# Design review: a minibinder against lupin leghemoglobin-1

The binder covers a largely helical surface of leghemoglobin-1 from Lupinus luteus, where aliphatic and aromatic side chains lie among polar and charged groups. The site also takes in short loops and the target's C-terminus.

Target sequence: GVLTDVQVALVKSSFEEFNANIPKNTHRFFTLVLEIAPGAKDLFSFLKGSSEVPQNNPDLQAHAGKVFKLTYEAAIQLQVNGAVASDATLKSLGSVHVSKGVVDAHFPVVKEAILKTIKEVVGDKWSEELNTAWTIAYDELAIIIKKEMKDAA

Starting binder, 64 residues: EDELEFTDEELDRLEKRFKSYFGDDFKKYFGDPEDFSFKKLSKENPEALQLLLILFFQFMFADQ

Predicted structure:
Amino acid sequence: GVLTDVQVALVKSSFEEFNANIPKNTHRFFTLVLEIAPGAKDLFSFLKGSSEVPQNNPDLQAHAGKVFKLTYEAAIQLQVNGAVASDATLKSLGSVHVSKGVVDAHFPVVKEAILKTIKEVVGDKWSEELNTAWTIAYDELAIIIKKEMKDAA
Amino acid sequence: EDELEFTDEELDRLEKRFKSYFGDDFKKYFGDPEDFSFKKLSKENPEALQLLLILFFQFMFADQ
């Protein structure tokens, strides 16, 4: 399928490592987002006059955790169903296999921040196969998210 | 190219949903909701608007 059993096992293991230190890893994720997209700093009232994401902020920890959990769940859906979907309407969107190197929709800032966070979390356990697995999961999720934005607009 | 371009009317609808999602917490993250406008942001910093919309919809999906 879109993800192999080995790829899903790698995503699961690295997601467990991410969860082992939610305060550190979620803070690092948001810090990376702002490093990748520094023009976004002025949007966040808690960053005015500061370049640093607050430590020990439970709401930020929960929100960043949702990003990684949702991507992990997308990987599981790809393994089980061959597609990312939560109901019959979303299943009609289908999934897009990454073949020929062309992906119609992706969200590069959040994707890069996820990939860099996971790389730091696992350290020497990092591999190109792990990185590919998270990439596939997020790219498939991004297609569904883009559809939901257009439908909600 | 990227299909995340929205009309002013679409931005108004998305903005209402965005403010509603954060509710009383909106001010702590983004300041006074009366001073926050997706339409203004789309002209002044469209890349930041795209990032906010992406994060917002991921949060909503995770909450389901």

The binder's fourth helix supplies much of the nonpolar contact. Its first helix reaches the target's C-terminus and Lys66, and its second lies against target Phe44, Ser45, Phe46 and Asp59. All structures and outcomes here are computed predictions, untested by experiment. Each variant is compared with the parent sequence, meaning the best design so far.

## Helix 4 and the N-terminal flank

F61L, near the end of binder helix 4, is predicted to be advantageous. Leucine keeps the phenylalanine's contacts with target Leu70, Ile145 and Glu148 and gives up Leu141 and Ile144. Meanwhile, binder Phe22, Gln58 and Phe59 gain contacts with target His63, Leu70 and Lys66, respectively. The smaller side chain may let its neighbors settle closer. F61L is carried forward.

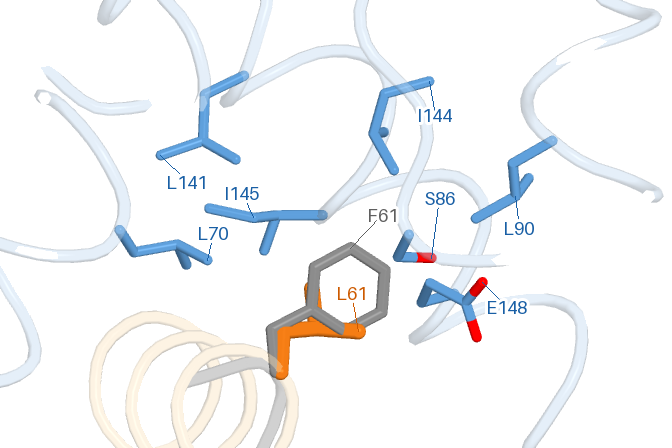
F61L near target Leu70, Ile145 and Glu148, with the old side chain in gray, the new one in orange and target residues in blue. Each close-up shows one of several predicted models, with close polar atoms joined by dashes; the discussion ignores those that don't recur across predictions.

With R13N/F59Y, predicted binding is greatly reduced. In helix 1, Asn13 still touches target Ala153 but lacks the arginine's hydrogen bond to its backbone. In helix 4, Tyr59 stays against target His63 and Lys66 but leaves Val67, and binder Tyr21 loses its hydrogen bond to Lys66. The added hydroxyl may suit this spot poorly, though either substitution could be responsible.

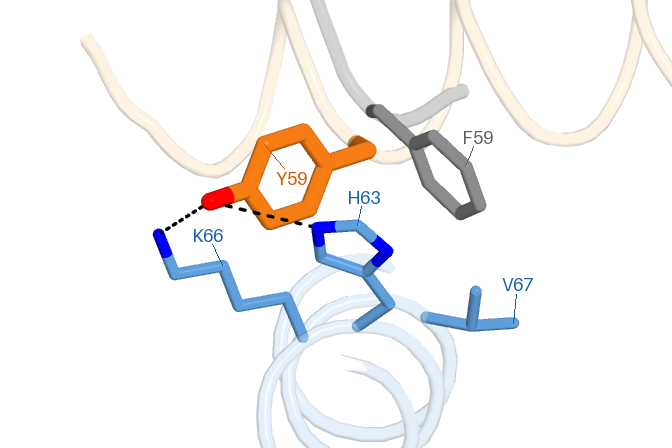
F59Y beside target His63, Lys66 and Val67.

E3N, in the binder's N-terminal loop, leaves predicted binding essentially unchanged. Although Glu3 pairs with target Lys146 in the starting design, it has no steady contact in the parent sequence, and neither does asparagine. Glu3 stays.

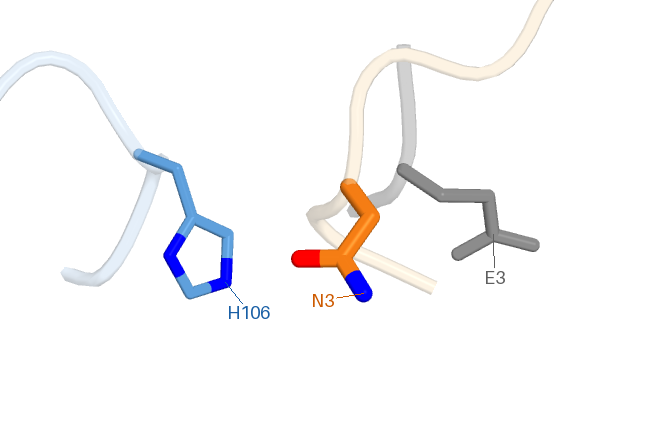
E3N with target His106.

The R17K/I54V variant ranks higher. Lys17 in helix 1 touches target Ala152 as arginine does. Val54 in helix 4 retains target Phe107 and Met149 and adds Val110, while binder Gly31 loses a backbone hydrogen bond to target Ser45. Valine may fit this nonpolar patch more neatly, but neither substitution is tested alone. Both join F61L in the parent sequence.

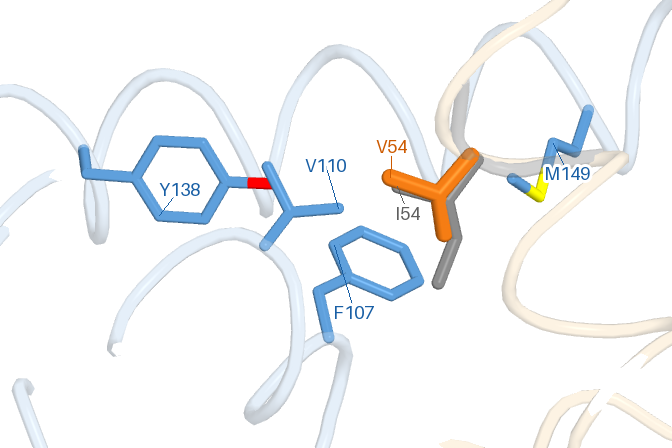
I54V among target Phe107, Val110, Tyr138 and Met149.

## Around target Lys66 and Tyr138

Y21F is predicted to be very damaging. Removing the hydroxyl from this helix 1 residue removes its hydrogen bond to target Lys66, and the remaining ring finds no steady partner. Binder Leu55 and Phe59 also lose target Val110 and Val67, respectively, suggesting that the bond helps seat helix 4.

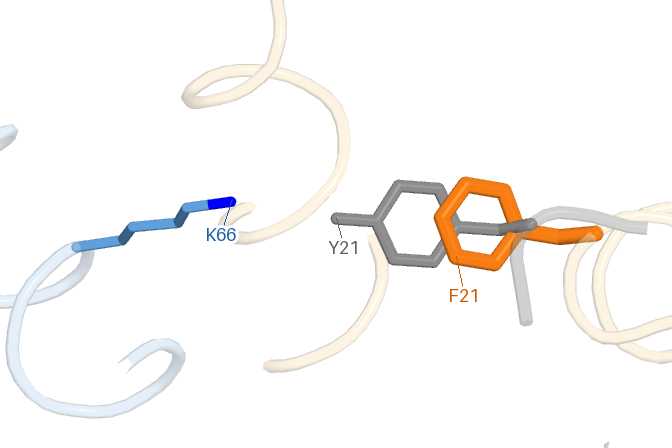
Y21F with target Lys66.

Predicted affinity is much lower for V54Y/L61F. Tyr54 extends to target Tyr138, Ala142 and Ile145, and the restored Phe61 adds target Ser86 and Ile144. However, binder Leu51 and Leu55 part from target Val109 and Val110, and the Tyr21 hydrogen bond disappears. The larger rings may make their own contacts at the expense of the rest of the helix.

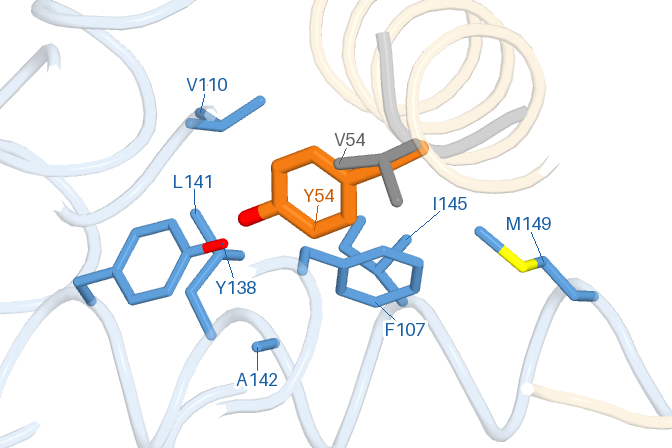
V54Y among target Phe107, Val110, Tyr138, Ala142, Ile145 and Met149.

L14I/D63S has a strongly negative predicted effect. Ile14 in helix 1 keeps target Ala153 but loses Ala152. Near the binder's C-terminus, Ser63 offers target Lys66 a hydrogen bond in place of aspartate's salt bridge, and binder Tyr21 and Phe59 both lose that lysine. The missing charge is a plausible cause, although Ile14 may contribute.

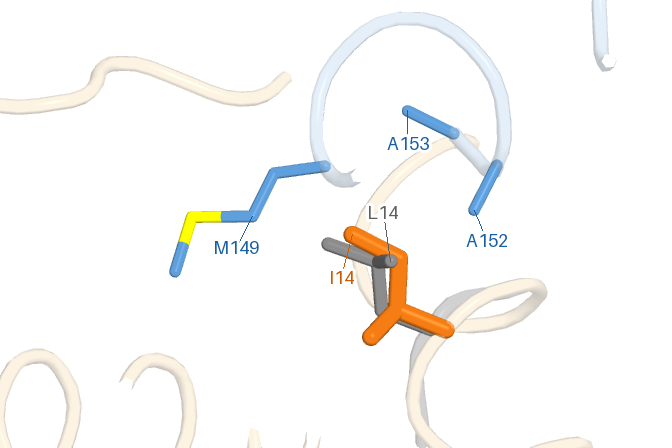
L14I near target Met149, Ala152 and Ala153.

T7D/Q58H ranks far lower than the parent sequence. Binder loop position 7 has no steady target contact with either side chain. In helix 4, His58 preserves glutamine's hydrogen bond to target Tyr138 but trades Leu70 for Val67, while binder Leu52, Val54 and Phe59 lose nonpolar contacts. A rigid ring may be harder to accommodate than flexible glutamine, even with the bond intact.

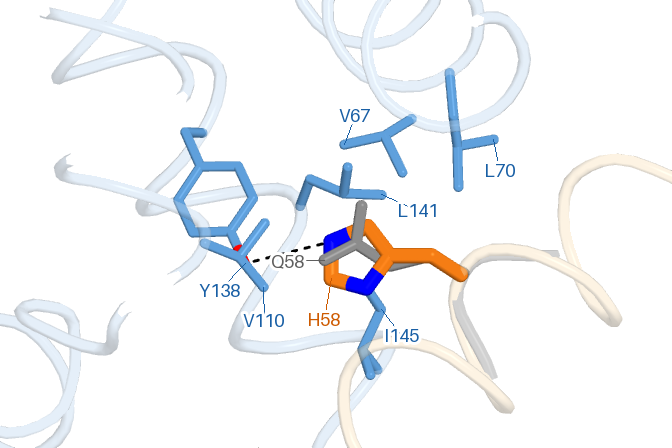
Q58H among target Val67, Leu70, Tyr138 and Ile145.

For K17R/D63N, predicted binding is sharply reduced. Arg17 touches target Ala152 just as lysine does. Asn63 resembles aspartate in shape and hydrogen-bonds to target Lys66, but it cannot form the salt bridge, and binder Tyr21 and Phe59 again lose the lysine. The parallel with serine suggests that charge matters here, though both variants carry another substitution.

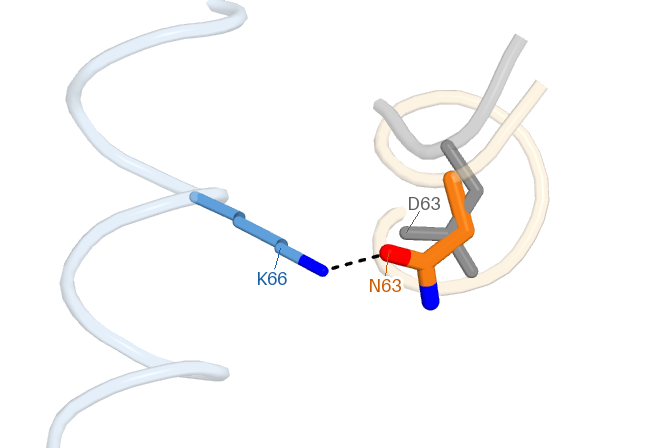
D63N beside target Lys66.

F59Q lowers predicted affinity. Glutamine gains a hydrogen bond to target His63 but gives up the phenyl ring's contacts with Lys66 and Val67. Binder Tyr21 loses its hydrogen bond, and Leu55 leaves target Val110. The new polar interaction apparently cannot make up for a broad nonpolar face.

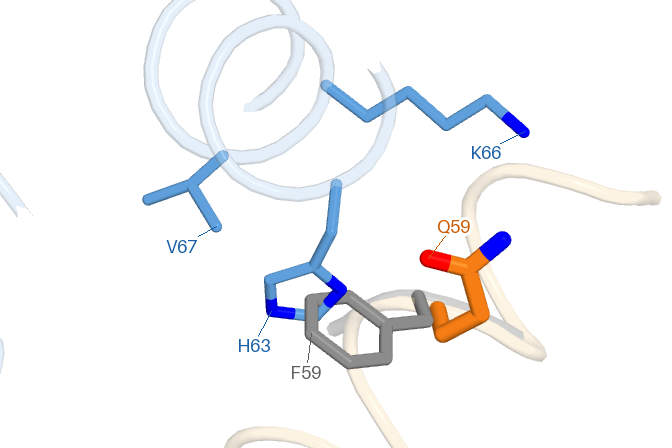
F59Q with target His63, Lys66 and Val67.

The predicted effect of A62M, late in helix 4, is strongly negative. Methionine keeps alanine's contacts with target Lys66 and Leu70 and also reaches Lys69. Yet the bond from binder Tyr21 to Lys66 is lost, and binder Phe59 leaves target Val67. A long side chain probably crowds this part of the interface.

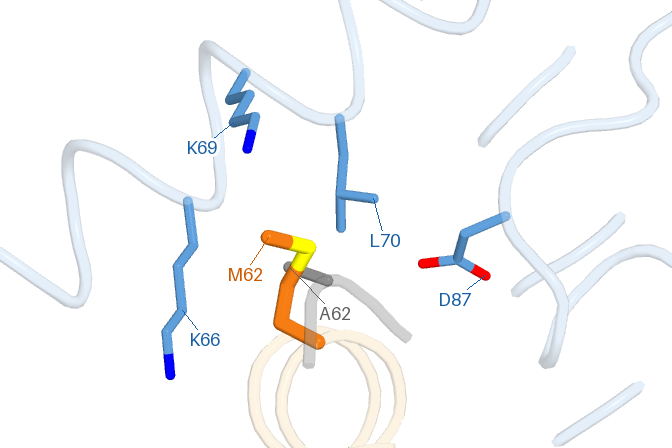
A62M near target Lys66, Lys69 and Leu70.

## The target's C-terminal helix and Ser45 region

E3T/L53Y ranks far lower. In the parent sequence, Glu3 only grazes target His106, Lys146 and Lys150, while Leu53 in helix 4 rests against target Met149. The variant cannot be placed reliably on the target, so its contacts offer no explanation.

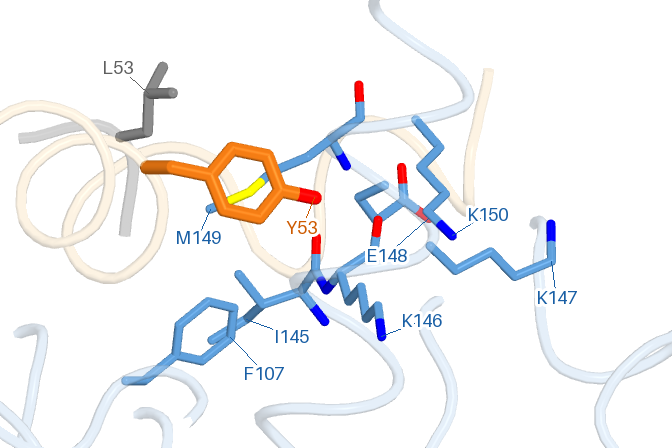
L53Y, overlaid on the parent sequence's pose, near target Phe107, Lys146 and Met149.

E3A/L53F is predicted to be highly damaging. Ala3 has no steady contact, and Phe53 keeps target Met149. Binder Glu10 gains a salt bridge to target Lys150, but Arg13 loses its bond to the target's Ala153 backbone and Phe59 leaves target Val67. Since E3N is tolerated, an aromatic ring at position 53 is the likelier problem in this variant and the previous one, though neither isolates it.

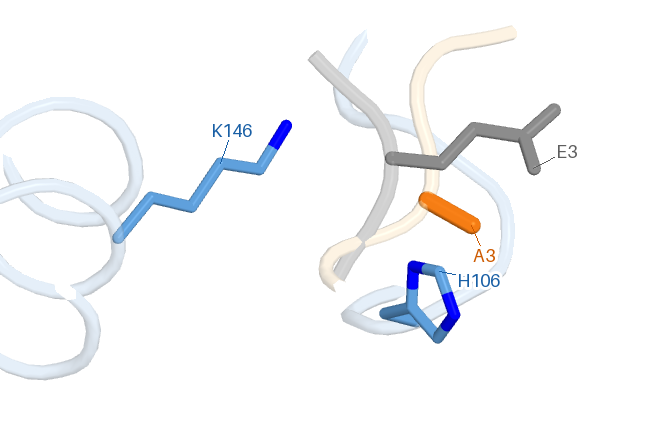
E3A with target His106 and Lys146.

With Y29R/F57Y, predicted affinity is far lower. In the parent sequence, Tyr29 of helix 2 hydrogen-bonds through its backbone to target Ser45, lies against Phe46 and bonds to Asp59. Phe57 of helix 4 covers target Glu148, Met149 and Ala152. The variant's placement is too uncertain to show which of these separate patches suffers.

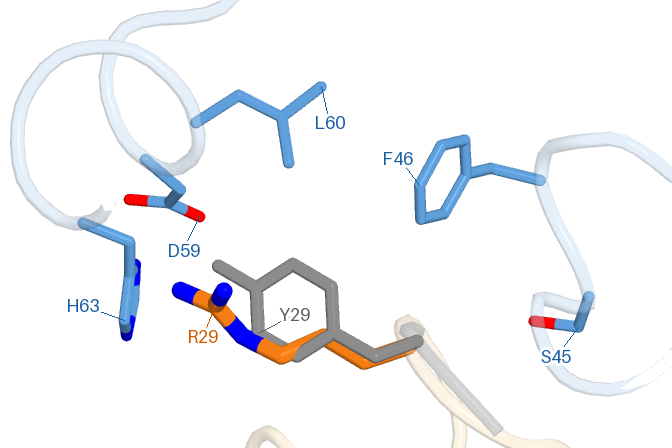
Y29R, overlaid on the parent sequence's pose, beside target Ser45, Phe46 and Asp59.

## Along the binding face of helix 4

D63F greatly reduces predicted binding. The salt bridge to target Lys66 disappears, and phenylalanine makes no steady contact in return. Binder Tyr21 loses its hydrogen bond, while Leu55 and Gln58 lose target Val110 and Leu70. This single substitution agrees with the serine and asparagine variants: the negative charge probably helps hold Lys66 where Tyr21 can reach it.

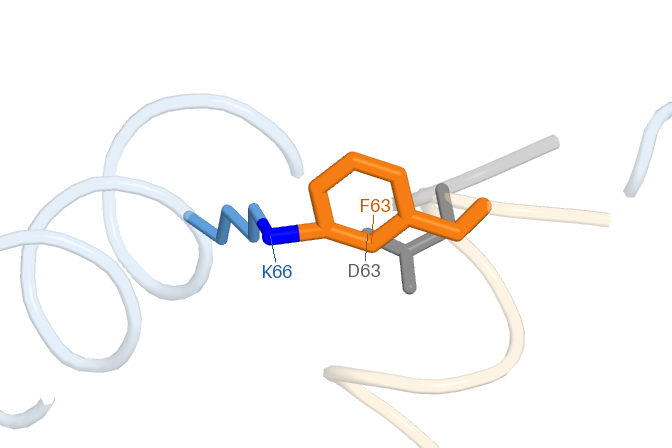
D63F with target Lys66.

The E10Y/Q58F variant ranks much lower. Tyr10 in helix 1 keeps target Ala153, adds Ala152 and hydrogen-bonds to the Met149 backbone. Phe58 adds target Val67 and Leu141 but cannot hydrogen-bond to Tyr138, and binder Phe6 and Leu14 lose contacts at the target's C-terminus. As with histidine, a ring at position 58 may fit poorly, although Tyr10 could share the blame.

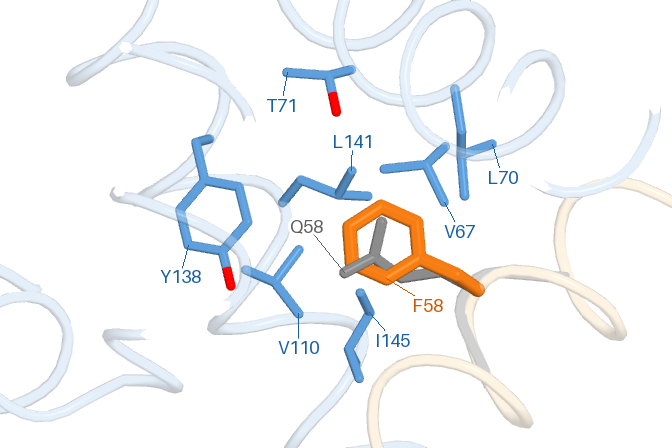
Q58F among target Val67, Leu70, Tyr138, Leu141 and Ile145.

A48T/V54Y has a negative predicted effect. Thr48, early in helix 4, meets target Ala40 and Leu43 as alanine does. Tyr54 exchanges target Val110 for Ile145, while binder Asn45 loses its bond to the target's Gly39 backbone and Leu52 leaves target Phe44. Both variants containing Tyr54 shed contacts elsewhere along the helix, which suggests excess bulk without proving it.

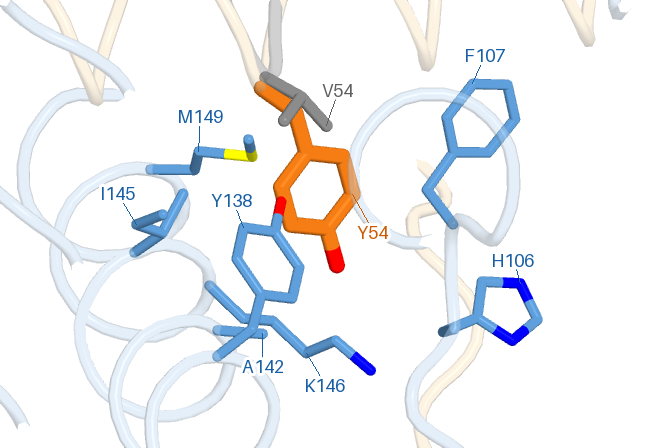
V54Y near target Phe107, Ile145 and Met149.

## The whole interface

The best design overall is R17K/I54V/F61L, which ranks far higher than the starting binder and has a confidently predicted interface.

Final sequence: EDELEFTDEELDRLEKKFKSYFGDDFKKYFGDPEDFSFKKLSKENPEALQLLLVLFFQFMLADQ

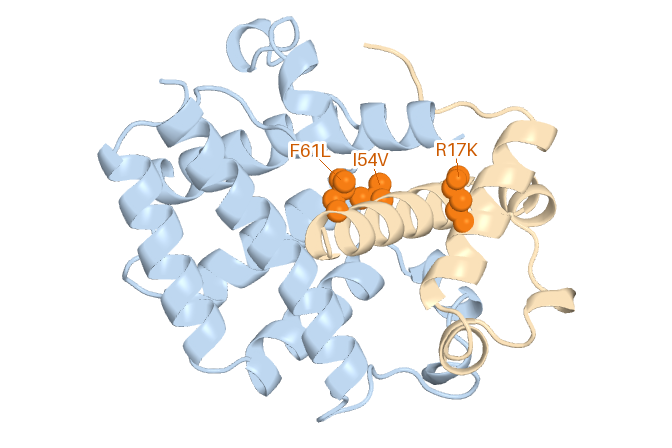
The final complex, with the target in pale blue, the binder in pale orange and the R17K/I54V/F61L side chains as orange spheres.

The predictions favor a binder whose helix 4 presents nonpolar side chains of restrained size: leucine at 61 against target Leu70 and Ile145, alanine at 62 and, on evidence from paired substitutions, valine at 54 and leucine at 53. Phenylalanine is preferred at 59, against target His63, Lys66 and Val67.

Among polar contacts, they favor binder Tyr21 and Asp63 together on target Lys66, and probably a flexible Gln58 bonded to target Tyr138. Binder Tyr29 at the Ser45 region, and Arg13, Leu14 and Phe57 at the target's C-terminus, appear worth keeping, although none is tested alone. The predictions argue against removing the hydroxyl at 21 or the charge at 63, making 59 polar, or adding bulk at 53, 54, 58, 61 or 62, where any new local contacts tend to come with losses elsewhere.